# Editing a nanobody against a Bradyrhizobium DUF6636 domain-containing protein

The target is a DUF6636 domain-containing protein from Bradyrhizobium.

Target sequence: MVCQFYTDNGQGVLRCDIMNMETRPRRPADCDLDYGHAFEMSAKGNAERICTGDTVMDPSLPVLAYGEVWRRAGFTCRSEQAGLTCFNAMQHGFSLARGKQELF

Starting nanobody, numbered sequentially along its chain: QVQLQESGGGLVQAGGSLRLSCVASGRTEGIGPGVWFRQAPGKERKFVAAIPGSVTLYAESVKGRFTISRDNAKNTVHLQMNSLKPEDTAVYYCHSVLAEDLREYWGKGTQVTVSS

Predicted complex (target, then binder):
């Protein structure tokens, strides 16, 4: 899994991609692009699985060993044995593993 | 301004239990529940447990022995530590982020010492 942090109109945004999923979700009718691999949230907004045809090409998060935590601009990410969990200052986030992707 | 205060540390024999609490006070509107870290002497501060939203996260070394819980009405996060080992000896710190300003807040820590 790869993640990129960037700023959009002065607000921090975290984007993470997971390419190795056991089950891919059904593409929504209003999505003309690739769907399922990309997850995004602002520092204070809800996390979403987004409709996008690109992938993270310039990751800004380091590779995390199991048990390591990354923190920046209100985001917290932790690598676990099962996968990666990230959350923002409002405690919204996503858990990404090969077997399950969950928004919270 | 927010202050975090840990409590419940102490000296306990291996195999014993302790319950830590982290209470947030001051201007706490929009403060996330405390995330637990610990620091053993001469070592870096390491993640222990978190409870963002309805999700629980644990360090592998404490999974199955520690349980994190929250009481939102009291702005309190608890860490129930069972089956304690000498390697759990550390200062335990509570950490939160305030959504309003995205600033990080740390408590002063509480010492946990586990004797063999």

All structures here are predicted, and every effect comes from a computed interface score rather than a measurement.

## L98D

The binder's L98, in CDR3, makes no consistent contact with the target. With aspartate in its place, predicted binding is far stronger, and the variant becomes the current lead.

D98 itself only grazes target A89. The new contacts appear elsewhere: binder P33 now packs against target F87 and A89, and binder A50 against F87. Aspartate may favor a loop shape that seats the nanobody better, although the contacts do not show how.

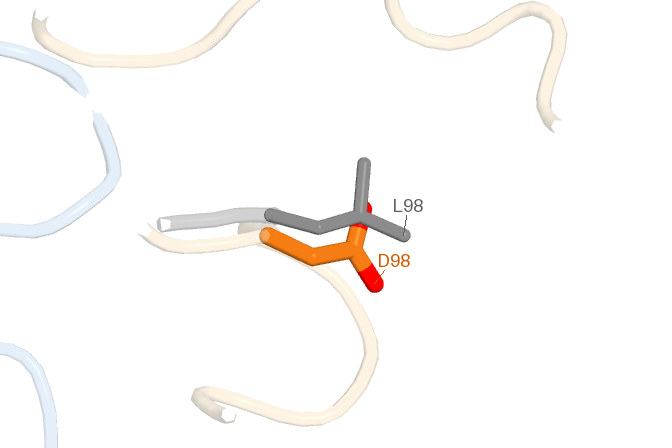
L98D, with the old side chain in gray and the new one in orange; target residues, blue in these close-ups, are too distant to appear here. These views use one predicted model apiece and draw its polar contacts as dashes; the text follows the consensus of the predictions, so the two can differ.

## L102E

In CDR3, L102 rests against target A43 and K44. The glutamate variant is far inferior by the score, so leucine stays.

E102 merely brushes target A43, K44 and A73. Binder A99 and E100 lose their backbone hydrogen bonds to K44, and binder A50 leaves target F87. An acid beside a lysine can look attractive, but no salt bridge forms. Lysine also has a long hydrocarbon stem, and nonpolar packing against that stem and A43 probably holds this loop in place.

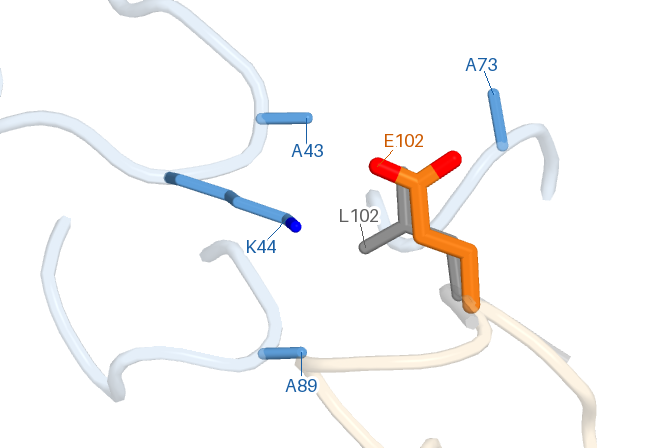
L102E with target A43, K44, A73 and A89.

## I31M

The binder's I31, in CDR1, lies just within reach of target Q91. Methionine leaves predicted binding about the same and is not kept.

M31 makes only glancing contact with target A89 and Q91. Neither hydrophobic side chain engages the target much, which likely explains the indifference.

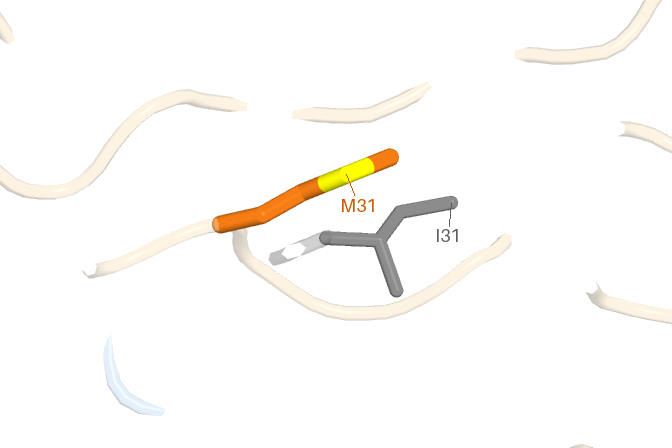
L-shaped or not, each side chain of I31M is shown alone, with no target residue close enough to draw.

## L102N

This edit replaces the binder leucine that packs on target A43 and K44 with a neutral, polar asparagine. Predicted binding is far weaker, and the current lead is unchanged.

The model cannot place this variant with confidence, so its contacts cannot be read. Since charged and neutral replacements both do badly, the likely common cause is the loss of leucine's nonpolar surface.

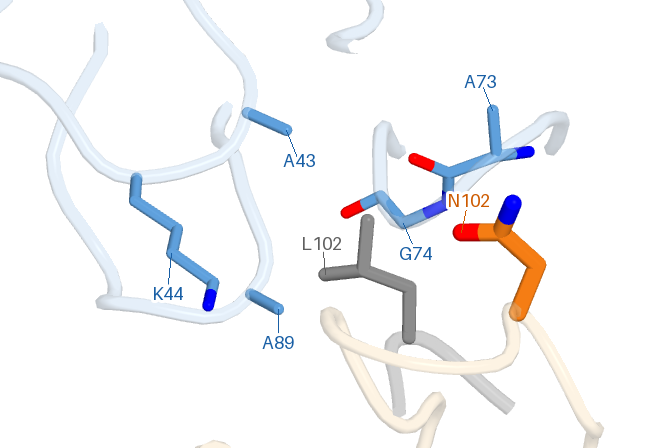
L102N with target A43, K44, A73, G74 and A89.

## I51Q

At the start of CDR2, I51 has only marginal contact with target Q91. The glutamine variant is inferior by the score and is dropped.

Q51 is just as marginal, but binder P33 loses its packing on target F87 and A89, and binder V35 loses F87. Position 51 usually faces a nanobody's core, so a polar side chain here may unsettle the neighboring binding surface.

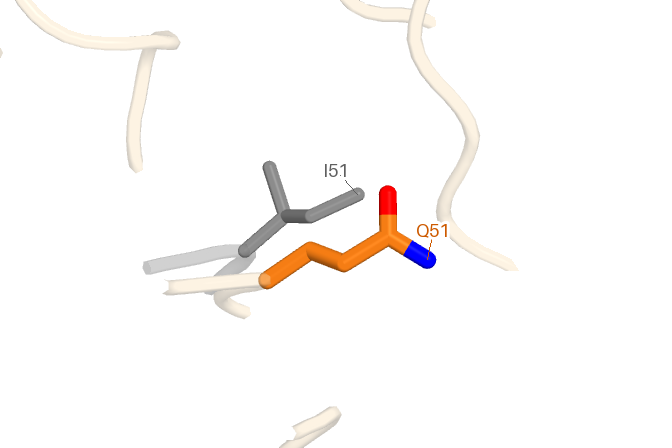
I51Q, with no target residue near enough to appear.

## Y58F

The binder's Y58, in CDR2, lightly touches target R78 and E80. Phenylalanine removes its hydroxyl group. Predicted binding is weaker, and tyrosine is retained.

F58 makes a backbone hydrogen bond to target R78, but three packing contacts disappear: binder P33 with target A89, binder A50 with target F87, and binder W106 with target R71. A wholly nonpolar side chain may suit these charged surroundings less well, though the link to those distant losses is unclear.

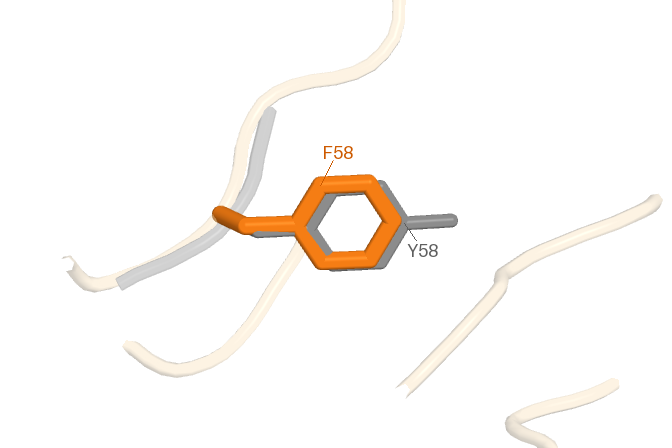
Y58F, with no target residue within drawing range.

## H95Q

At the base of CDR3, H95 grazes target R71. Glutamine is about level by the score, so the current lead keeps histidine.

Q95 has no lasting contact with the target. The histidine's light touch apparently contributes little in this design.

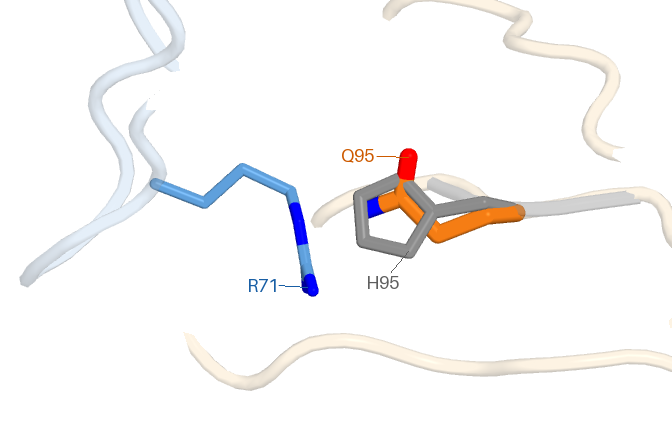
H95Q with target R71.

## A99V

The binder's A99, in CDR3, packs against target A89 and M90 and makes a backbone hydrogen bond to target K44. With valine, predicted binding is essentially unchanged, and the edit is not carried forward.

V99 keeps all these contacts and adds packing on K44. There seems to be room for a slightly larger hydrophobic group, but an extra contact does not necessarily bring a benefit.

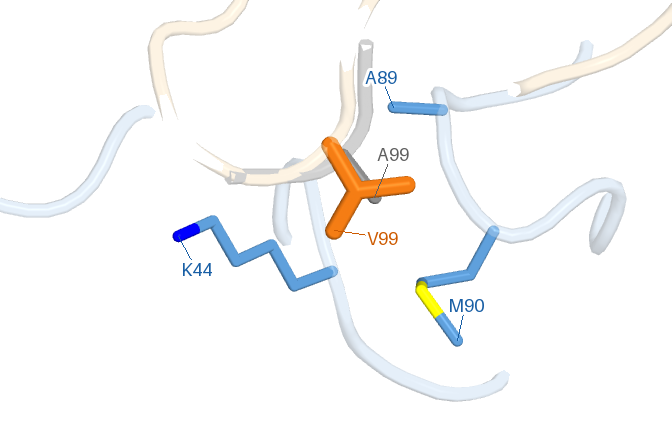
A99V with target K44, A89 and M90.

## E100T

Next along CDR3, E100 also makes a backbone hydrogen bond to target K44. The threonine variant is comparable by the score and is set aside.

T100 preserves the bond. Because this is a backbone interaction, the glutamate's negative charge is probably dispensable, even with a lysine as its partner.

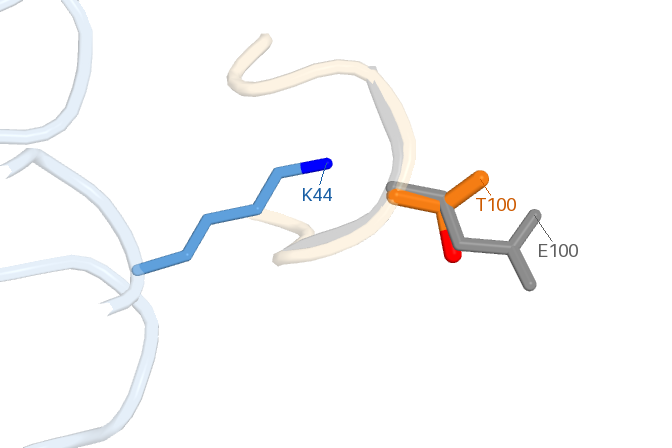
E100T with target K44.

## Y58S

Here the binder's Y58, at the fringe of target R78 and E80, shrinks to serine. Predicted binding holds about steady, and the current lead stays as it is.

S58 just reaches target R78, so the aromatic ring appears unnecessary. Tyrosine and serine both carry a hydroxyl, which phenylalanine lacks. That suggests a preference for some polarity, although no hydroxyl contact with the target accounts for it.

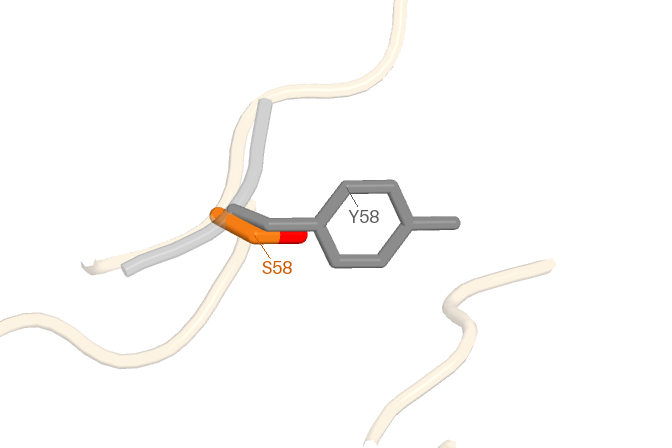
Y58S, with no target residue close enough to draw.

## V35L

The binder's V35, at the end of CDR1, packs against target F87. The leucine variant is superior by the score and becomes the current lead, now carrying L98D+V35L.

L35 also packs on F87, and its extra carbon and longer reach plausibly fit the aromatic ring more snugly. The gain comes despite two apparent costs: binder A50 no longer packs on F87, and binder E60 moves close to the similarly charged target E80.

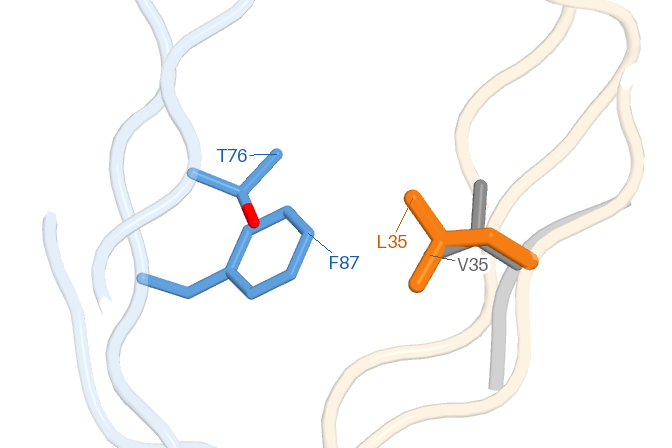
V35L with target T76 and F87.

## G53Y

In CDR2, G53 makes a backbone hydrogen bond to target Q91. Tyrosine makes little difference to predicted binding and is not adopted.

Y53 keeps that bond and adds no packing. The position evidently has room for a large side chain, but the ring seems to find no useful partner.

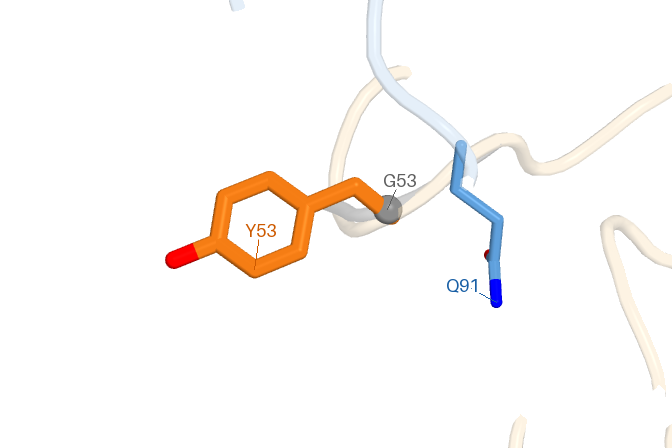
G53Y with target Q91.

## P33W

The binder's P33, in CDR1, packs against target F87, A89 and Q91. Replacing it with tryptophan gives a variant far inferior by the score, and proline stays.

W33 trades that packing for a backbone hydrogen bond to target Q91. Other contacts shift too: binder G32 bonds backbone to backbone with target A89, binder P52 packs on Q91, and binder Y58 makes a backbone bond to target R78. Binder E60 moves away from target E80, but binder L102 loses target A43 and K44. The bulky ring probably cannot fit where proline sits and displaces the binder, at a cost the new hydrogen bonds do not repay.

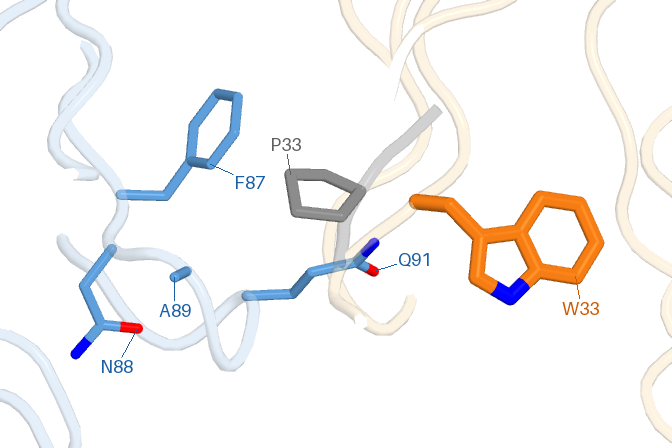
P33W with target F87, N88, A89 and Q91.

## P33M

Methionine, a slimmer and more flexible side chain, now replaces the binder proline that lies against target F87, A89 and Q91. Predicted binding is weaker, so the edit is discarded.

M33 likewise exchanges the packing for a backbone hydrogen bond to Q91, and binder Y58 gains a backbone bond to target R78. Binder L102 keeps its contacts, which may explain why the penalty is smaller than with tryptophan. Hydrophobicity alone seems insufficient here: proline's compact ring and constrained backbone probably both matter.

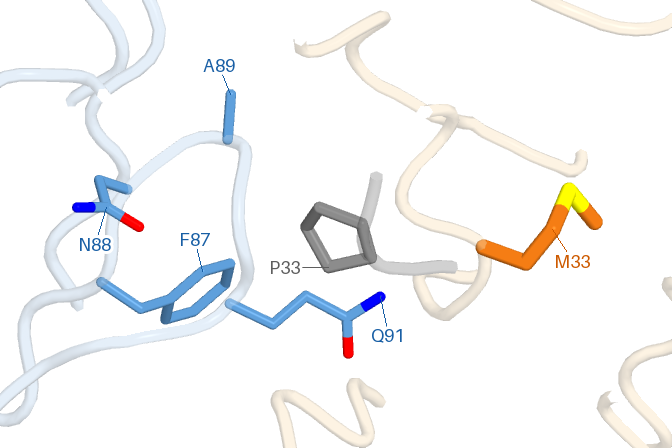
P33M with target F87, N88, A89 and Q91.

## G53K

This edit puts lysine at binder G53, whose contact is the backbone hydrogen bond to target Q91. By the score, the variant is on a par with the current lead, which keeps glycine.

K53 retains the bond, packs on target Q91 and F104, and hydrogen-bonds to target H92. Binder Y58 also gains a backbone bond to target R78, and binder E60 leaves target E80. These favorable-looking changes bring no clear gain, perhaps because pinning down and partly dehydrating a flexible lysine costs as much as it returns.

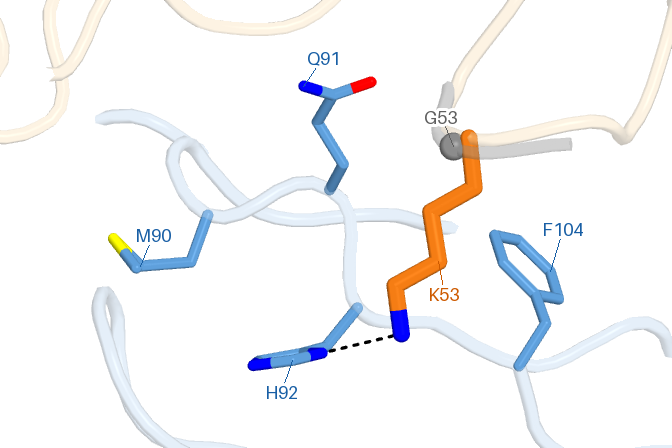
G53K with target M90, Q91, H92 and F104.

## I31F

The binder's I31, which only skims target Q91, becomes phenylalanine. Predicted binding stays much the same, and isoleucine remains.

F31 makes a backbone hydrogen bond to Q91, but its ring gains no packing. Again binder Y58 forms a backbone bond to target R78, and binder E60 moves away from target E80. As with methionine, the side chain probably lies too far out to matter.

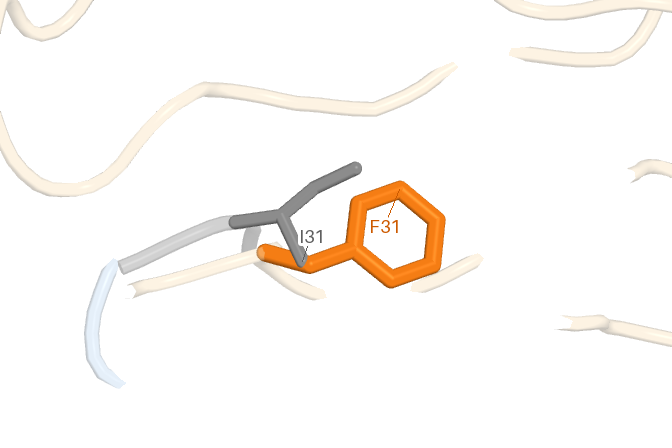
I31F, with no target residue near enough to show.

## G32N

In CDR1, G32 makes faint contact with target A89 and Q91. The asparagine variant is inferior by the score and is not kept.

N32 hydrogen-bonds to Q91 and packs against it, while the neighboring binder P33 loses its packing on target F87, A89 and Q91. Glycine's small size or backbone freedom likely lets the proline settle into place.

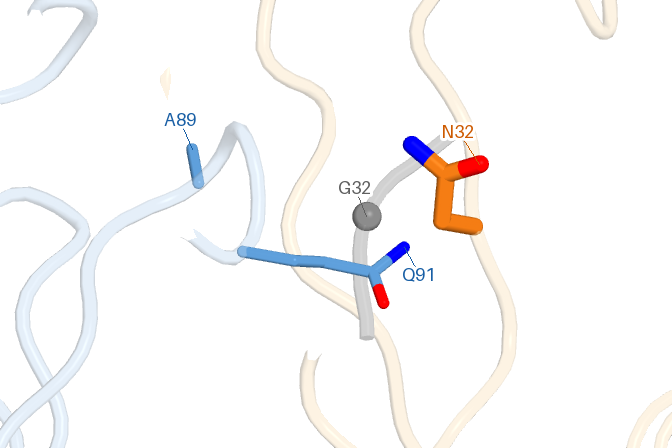
G32N with target A89 and Q91.

## The resulting design

The best design overall carries L98D+V35L. Its predicted binding is far stronger than that of the starting nanobody, and its interface is modelled with confidence.

Final sequence: QVQLQESGGGLVQAGGSLRLSCVASGRTEGIGPGLWFRQAPGKERKFVAAIPGSVTLYAESVKGRFTISRDNAKNTVHLQMNSLKPEDTAVYYCHSVDAEDLREYWGKGTQVTVSS

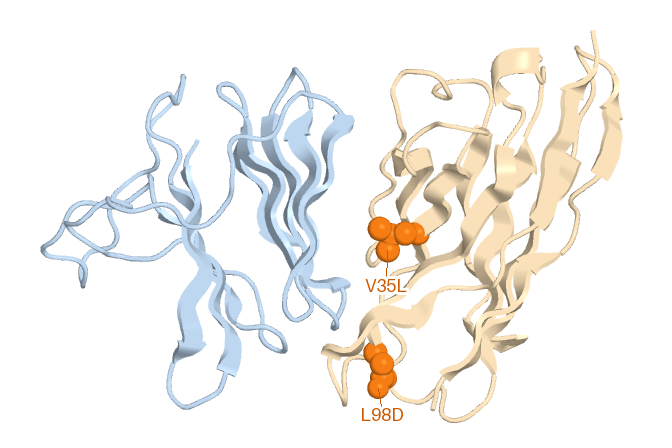
The whole final complex, with the target in pale blue, the binder in pale orange and the side chains that differ from the start as orange spheres.

## What this target wants from a binder

The predictions favor close nonpolar packing around target F87 and A89. On the binder, that means a compact proline at 33 and leucine rather than valine at 35, supported by glycine at 32 and a hydrophobic isoleucine at 51. Binder P52, L57 and V97 also cover this patch, though they were never varied.

A second anchor is target A43 and K44, where the predictions favor leucine at binder 102, with backbone hydrogen bonds from positions 99 and 100 alongside. Aspartate is strongly preferred to leucine at binder 98, apparently through an indirect effect.

Other modelled contacts remain untested: binder F47 with target V69 and R78, binder V55 with target F104, the hydrogen bond from binder R70 to target Q91, and the salt bridge from binder E104 to target R71.

Binder positions 31, 53, 95, 99 and 100 tolerate the replacements tried without a clear gain, and 58 accepts serine as well as tyrosine. The predictions disfavor polar residues at 102, glutamine at 51, larger side chains at 32 or 33, and phenylalanine at 58. In particular, they argue against giving up the packing around target F87 and A89 in return for another hydrogen bond to target Q91.